Designing a minibinder against a Phytohabitans protein-tyrosine-phosphatase

The target is a protein-tyrosine-phosphatase from Phytohabitans.

Target sequence: MLLFVCQGNLCRSPMAEFLARSTAGGTVVSAGTHAVAGRTMHPHAMSALAEEGIDASSFRSRTLDSSLAAAATLTLTATREQRAACTRLAPRQLGRVFTLRQFARLLDATGLRGLTDVDSVLAAVTAVRGNIQPVPTSHDEIADPVHGTLDDMRACMRLTRRSLRSVLAVVKLP

Starting minibinder: MSRVERRLRRRLRRGRGLDRLIDRLLAFAERVAGTNPIAEEVIQFLRAARAQGVSADAILLLAYQQLIAEDPELDRAFDRML

Co-folded model of the target and the binder:
């Protein structure tokens, strides 16, 4: 199971879920650290996905809990705060939790090409972490577009898709 | 594998004083958390993992590989603790 996490589960993580689901097989879900369960996706996010031919009208928001955090094979978050929240809920998962942008950056550094099983990917990522220069916090995060325009949401989706293409080219989903 | 990770793994095989090592790491991270955001994540991980009964050797290896190794300040400090 691939898990995407943001704050509200209305914009960032739902878009990542539907983009990943439309591109690759396997179980893909999303949740929010501060989500109210059962809400529809943000109208701008639904519109941006619809422009790509993706119907997200069936989406309903989920609250992140320890059971979901512990069950994920790989967890990709929008921000470092959400990464930390996942780790607090399920600390044994520390080696399987990243921000999406961080993970895409680390994968690039591994030099892996072609689909590779997730445990082999995670081992390669661990091997390169000590050899990579640190980046400013904002470089690994996706800003919350909830109060922005439709254009802000489109930009958020493009950034998300770019990172996901890197991830899905390498990570073999079970 | 880094030199610091090799030293850590030797320390983990001995199995002695690992809780004290966690305490020293926590104390250092608390001192630098105001200027080092990765130190704040180390604190949160160490406390959550201990509270949930994660073994000391797993805590130390996870913290090093996933958080400390990529931060030069924490890596140098941790090396001195080993």
């Amino acid at each position: 199971m691939l898990l995407f996490v943001c704050q509200g589960n209305l914009c960032r993580s739902p878009m990542a879920e539907f983009l990943a689901r439309s591109t690759a097989g396997g179980t893909v879900v999303s949740a929010g650290t501060h989500a109210v369960a059962g809400r529809t996706m943000h109208p701008h996010a639904m519109s941006a996905l619809a422009e790509e031919g993706i119907d997200a009208s069936s989406f309903r928001s989920r609250t992140l809990d320890s059971s979901l955090a512990a069950a994920a094979t790989l967890t990709l978050t929008a921000t470092r705060e959400q990464r930390a929240a996942c780790t607090r809920l399920a600390p044994r998962q520390l080696g399987r939790v990243f921000t999406l942008r961080q993970f895409a950056r680390l994968l690039d550094a591994t030099g892996l090409r072609g689909l590779t099983d997730v445990d082999s990917v995670l081992a390669a990522v661990t091997a390169v972490r000590g050899n990579i220069q640190p980046v400013p916090t904002s470089h690994d995060e996706i800003a919350d577009p909830v109060h922005g325009t439709l254009d802000d949401m489109r930009a958020c989706m493009r950034l998300t898709r770019r990172s996901l293409r890197s991830v899905l080219a390498v990570v073999k989903l079970p | 594998m880094s030199r610091v990770e090799r030293r850590l793994r030797r320390r983990l095989r001995r199995g002695r004083g690992l809780d004290r090592l966690i305490d020293r790491l926590l104390a250092f991270a608390e001192r630098v958390a105001g200027t080092n955001p990765i130190a704040e994540e180390v604190i949160q991980f160490l406390r959550a993992a201990r509270a949930q009964g994660v073994s000391a050797d797993a805590i130390l290896l996870l913290a090093y590989q996933q958080l400390i190794a990529e931060d030069p300040e924490l890596d140098r400090a941790f090396d001195r603790m080993l």

Every structure and outcome here is a computed prediction, and none has been tested in the lab.

1. The first mutation is p.Gln66Gly, in helix 4 of the binder. The glutamine rests against the target's Leu94 and Gly95 and hydrogen-bonds to its Thr126 and Arg129. Predicted binding is improved, and this design becomes the running best. Gly66 keeps only a backbone hydrogen bond to Arg129, but other binder residues engage: Leu62 meets target Leu94, Gln65 gains a backbone hydrogen bond to Arg129, and Glu70 bonds to target Gln102. Removing the side chain may let the helix settle more closely.

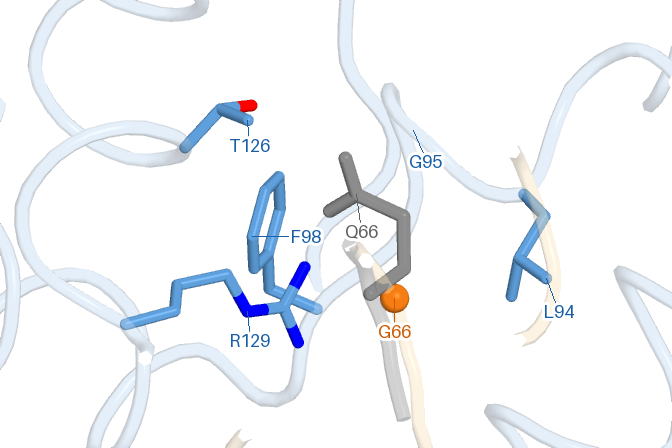
The p.Gln66Gly site, with the old side chain in gray, the new residue in orange, and target residues including Leu94, Thr126 and Arg129 in blue. In every panel, a dashed line is a polar contact in that particular model; only those that persist from model to model count as bonds in the text.

2. With Gly66 carried forward, p.Glu70Lys reverses a charge in the loop after helix 4. The glutamate forms a salt bridge with target Arg129 and a hydrogen bond with target Gln102. The swap is expected to hurt badly. The binder can no longer be placed reliably, plausibly because lysine turns an attraction to the arginine into repulsion.

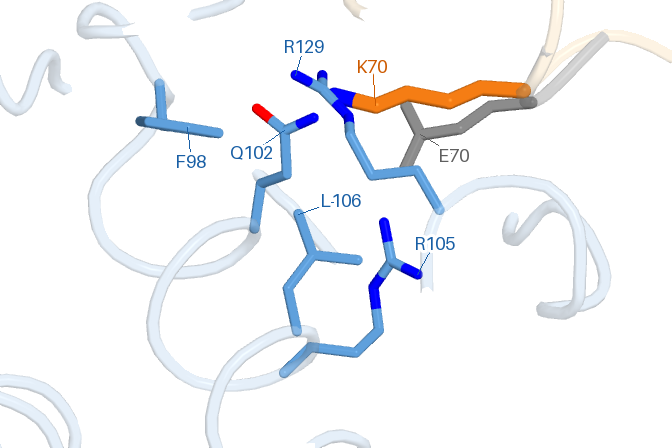
The p.Glu70Lys variant laid onto the earlier design's pose, near target Gln102, Arg105 and Arg129.

3. In helix 3, p.Gln52Asp replaces a glutamine that hydrogen-bonds to the backbone of target Arg88 and leans on target Pro91. Predicted binding is reduced, so glutamine stays. Aspartate keeps the proline contact and gains a salt bridge and a backbone hydrogen bond with target Arg92, while binder Ile38 meets target Arg80 and binder Glu70 pairs with target Arg105. These gains apparently fail to repay the lost bond to Arg88.

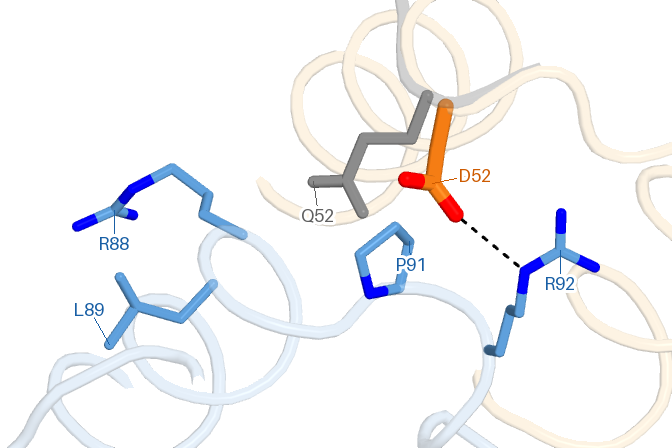
Binder mutation p.Gln52Asp beside target Arg88, Pro91 and Arg92.

4. Next comes p.Gln65Lys in helix 4, where the glutamine touches target Thr126 and makes a backbone hydrogen bond with target Arg129. Predicted binding drops steeply. Lysine retains both interactions, so the contacts do not explain the result, though an added positive charge near Arg129 may be unwelcome.

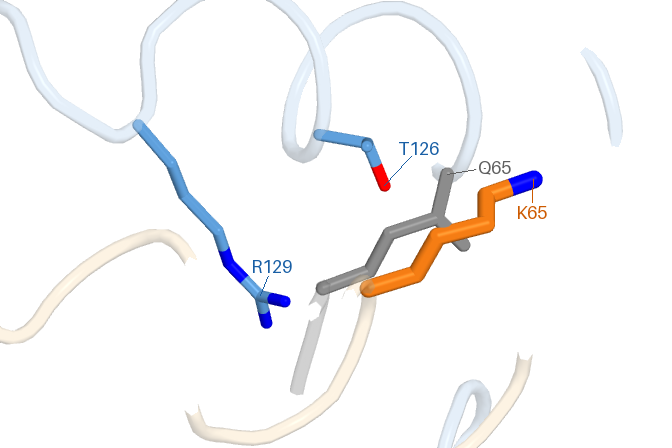
A view of p.Gln65Lys with target Thr126 and Arg129.

5. The mutation p.Glu41Arg alters a helix 3 glutamate that forms a salt bridge with target Arg83 and sits against target Ala84. It is expected to hurt a great deal. No dependable binding arrangement emerges, probably because a long, positive side chain now faces the arginine that the glutamate attracted.

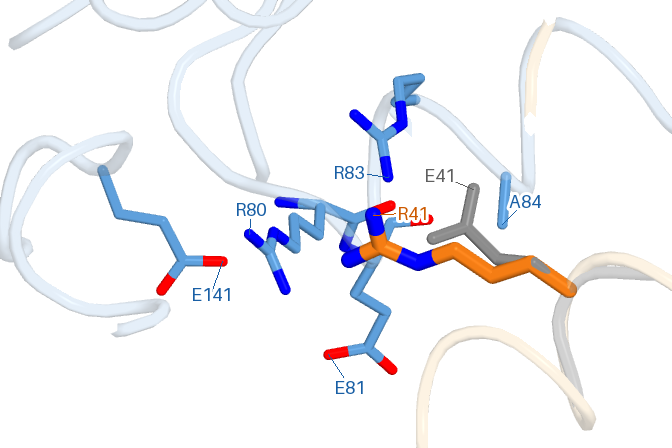
The p.Glu41Arg variant overlaid on the earlier design's pose, with target Arg80, Arg83 and Ala84.

6. This round tries p.Leu62Ile in helix 4, where the leucine makes a hydrophobic contact with target Leu94. Predicted binding is greatly reduced. Isoleucine still reaches Leu94, and binder Ile38 gains a contact with target Arg80, leaving no obvious cause. Perhaps a side chain that branches next to the backbone fits this helix less well.

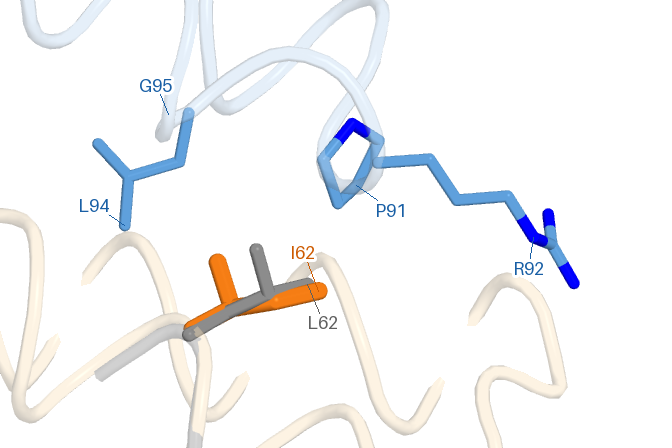
Binder mutation p.Leu62Ile near target Pro91, Leu94 and Gly95.

7. With p.Glu70Tyr, an aromatic ring replaces the loop glutamate that bonds to target Gln102 and Arg129. The result is a large loss of predicted binding, and the binder's position becomes uncertain. Since neutral tyrosine and positive lysine both do poorly, the likely shared cause is loss of the negative charge that pairs with Arg129.

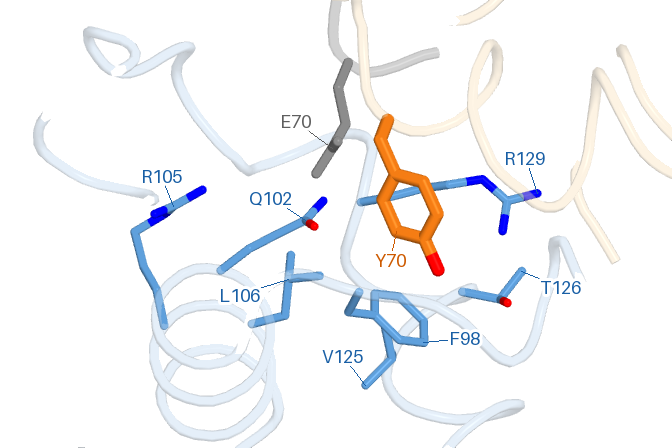
The p.Glu70Tyr site among target Phe98, Gln102, Arg105 and Arg129.

8. In helix 3, p.Ala48Gly removes a methyl group that lies against target Arg88. This is expected to hurt considerably. Glycine only grazes target Pro91, while binder Glu70 loses its close fit against target Arg129 and sits near the like charge of target Asp140. The alanine probably both fills a small space and steadies the helix, which glycine tends to loosen.

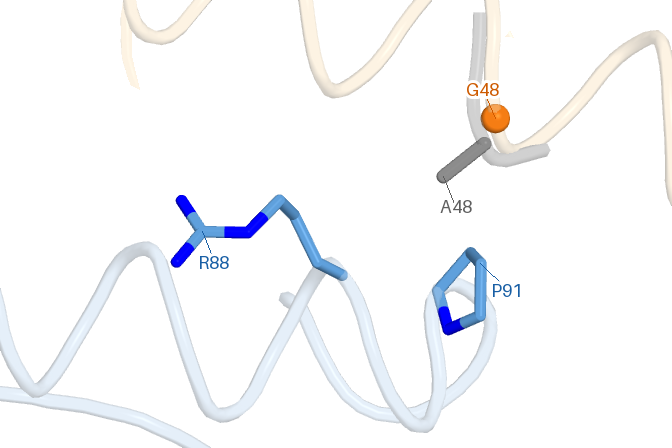
A view of p.Ala48Gly with target Arg88 and Pro91.

9. The loop between helices 3 and 4 receives p.Val54Gln, at a valine that rests on target Arg92. Predicted binding is reduced. Glutamine still touches Arg92, but binder Gln52 loses its bond to the target's Arg88 backbone, and binder Leu62 parts from target Leu94. The compact valine may help hold both flanking helices in position.

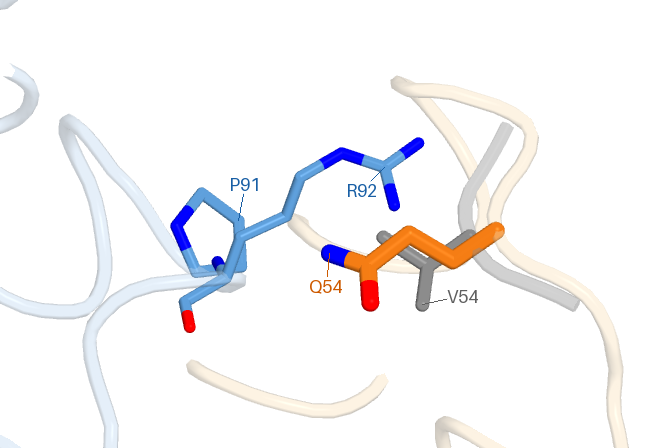
Binder mutation p.Val54Gln beside target Pro91 and Arg92.

10. The mutation p.Gln52Trp puts a large ring system in place of the helix 3 glutamine that touches the target's Pro91 and bonds to its Arg88 backbone. Predicted binding falls sharply. Like aspartate, tryptophan keeps the proline contact and loses the Arg88 bond, suggesting that this hydrogen bond is what makes glutamine valuable here.

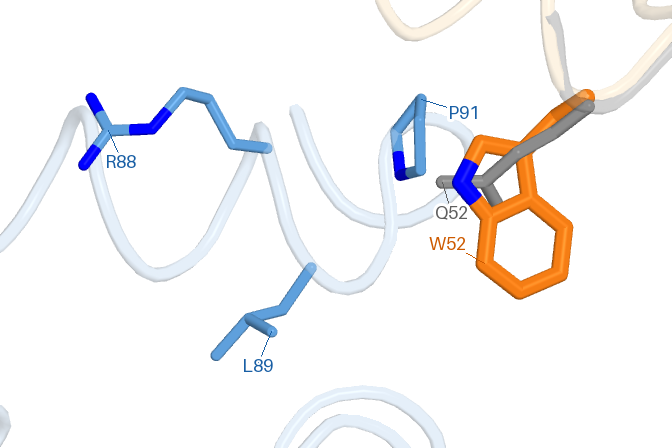
The p.Gln52Trp site with target Arg88, Leu89 and Pro91.

11. In helix 3, p.Ile38Gln changes an isoleucine that only brushes target Arg80 and Arg83. The mutation is expected to help, and it joins Gly66 in the running best. Gln38 hydrogen-bonds to both arginines, and binder Glu41 gains a salt bridge with Arg80. An amide oxygen can accept hydrogen bonds from arginine, as a hydrocarbon cannot. That seems to outweigh the losses elsewhere: the backbone bond between binder Gln65 and target Arg129, and the bond between binder Glu70 and target Gln102.

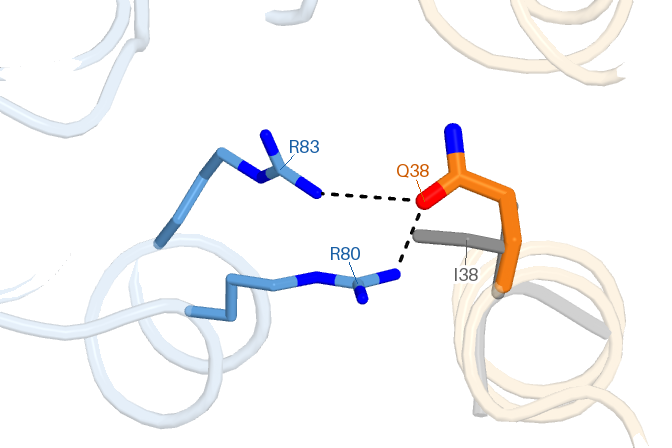
Binder mutation p.Ile38Gln alongside target Arg80 and Arg83.

12. On the new running best, p.Gly66Thr adds a side chain to the helix 4 glycine, whose backbone hydrogen-bonds to target Arg129. Predicted binding is much reduced. Threonine keeps that bond and presses against target Leu94 and Arg129, but binder Leu62 loses its hold on Leu94. That contact is also missing with glutamine at position 66, so a side chain here may prop the helix away from the target.

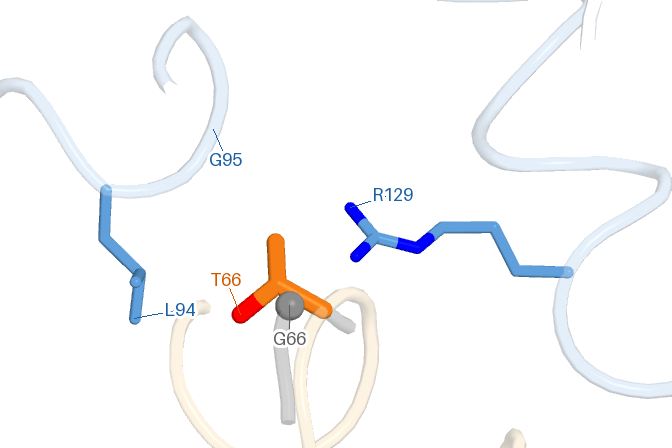
A view of p.Gly66Thr with target Leu94, Gly95 and Arg129.

13. The mutation p.Glu41Thr shortens and neutralizes the helix 3 residue that now pairs with target Arg80 and Arg83 and touches target Ala84. It is expected to hurt severely. Threonine merely skims target Ala84 and Thr87, and the binder shifts. Its Gln38 loses the bond to Arg80, and its Ala48 and Ala49 leave target Arg88 and Pro91. Binder Glu70 now pairs with Arg83, and binder Gln65 regains its backbone bond to target Arg129. The rearrangement suggests that Glu41 anchors helix 3.

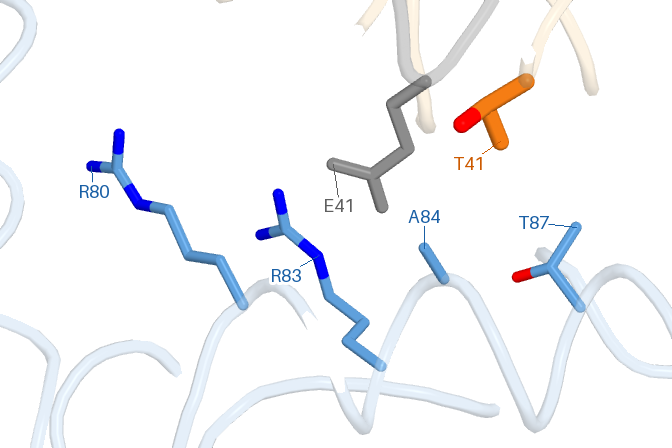
The p.Glu41Thr site near target Arg80, Arg83, Ala84 and Thr87.

14. At the same position, p.Glu41Gly removes the side chain that bridges target Arg80 and Arg83. Predicted binding is far weaker, and the binder finds no convincing placement. Arginine, threonine and glycine differ widely but all lack a carboxylate, which points to the negative charge as the key feature.

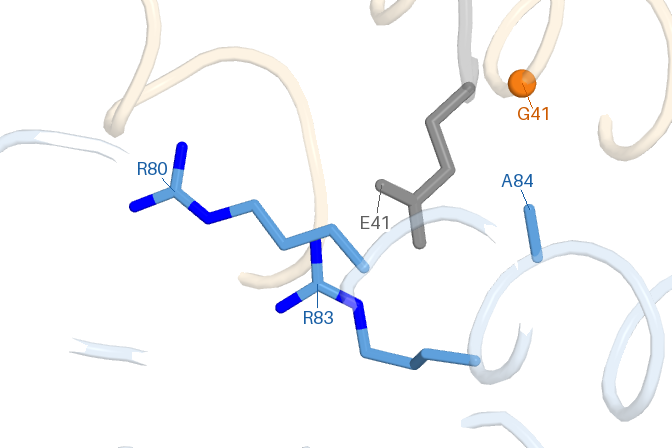
Binder mutation p.Glu41Gly with target Arg80, Arg83 and Ala84.

15. This round repeats p.Gln52Trp, now with Gln38 in the binder. Gln52 still bonds to the target's Arg88 backbone and touches its Pro91. Once again, predicted binding is greatly reduced. Tryptophan holds only the proline contact, and although binder Glu70 recovers its bond to target Gln102, this apparently cannot make up for the missing Arg88 bond.

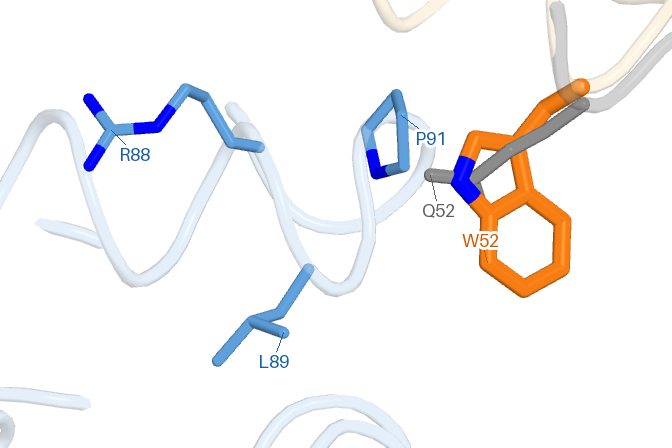
A view of p.Gln52Trp beside target Arg88, Leu89 and Pro91.

16. In the loop after helix 4, p.Ala69Pro replaces an alanine in faint contact with target Gly130. The change is expected to hurt, and alanine stays. Proline makes only glancing contact with target Arg129 and Gly130, while binder Pro72 in helix 5 comes away from target Pro134. The stiffer backbone may redirect the loop and the helix that follows.

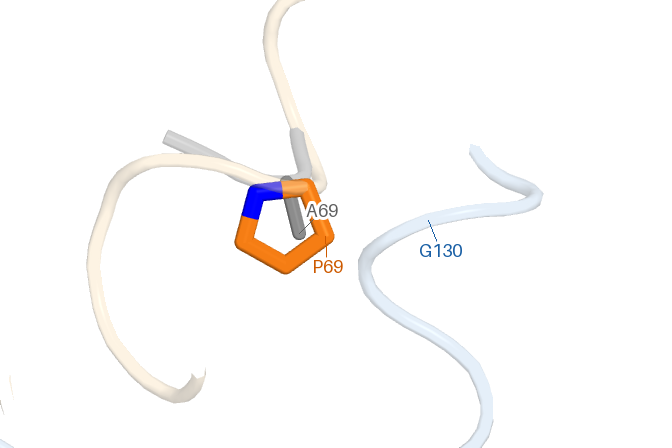
Binder mutation p.Ala69Pro next to target Gly130.

The best design overall comes from round 11 and carries p.Ile38Gln and p.Gln66Gly. Its predicted binding is greatly improved over the start, and its interface is modelled with confidence.

Final minibinder: MSRVERRLRRRLRRGRGLDRLIDRLLAFAERVAGTNPQAEEVIQFLRAARAQGVSADAILLLAYQGLIAEDPELDRAFDRML

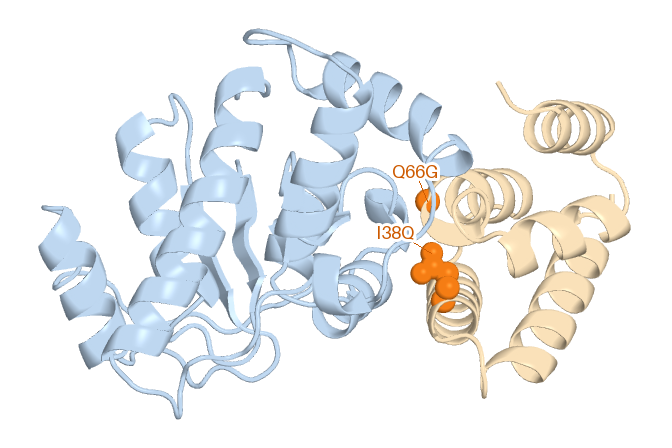
The whole final complex, with the target in pale blue, the binder in pale orange, and side chains that differ from the start as orange spheres.

The predictions favor a binder that meets this target's arginines with acids and amides. On the binder, Glu41 pairs with target Arg80 and Arg83, supported by Gln38, while Glu70 pairs with target Arg129. Position 52 favors glutamine, which reaches the backbone of target Arg88. Binder Gln44 also hydrogen-bonds to Arg88, though no mutation tests its importance.

Between these polar anchors, the target's Pro91 and Leu94 offer a nonpolar patch, covered by binder Leu62 and the untested Phe45, Ala49 and Leu67. Shape appears to matter in and around this patch: the predictions prefer leucine to isoleucine at binder position 62, alanine to glycine at 48, valine to glutamine at 54, and glycine to either side chain tried at 66.

The changes to avoid, by these predictions, are positive charges at binder positions 41, 65 and 70, loss of either anchoring glutamate, a residue at 52 that gives up the Arg88 bond, and proline at 69.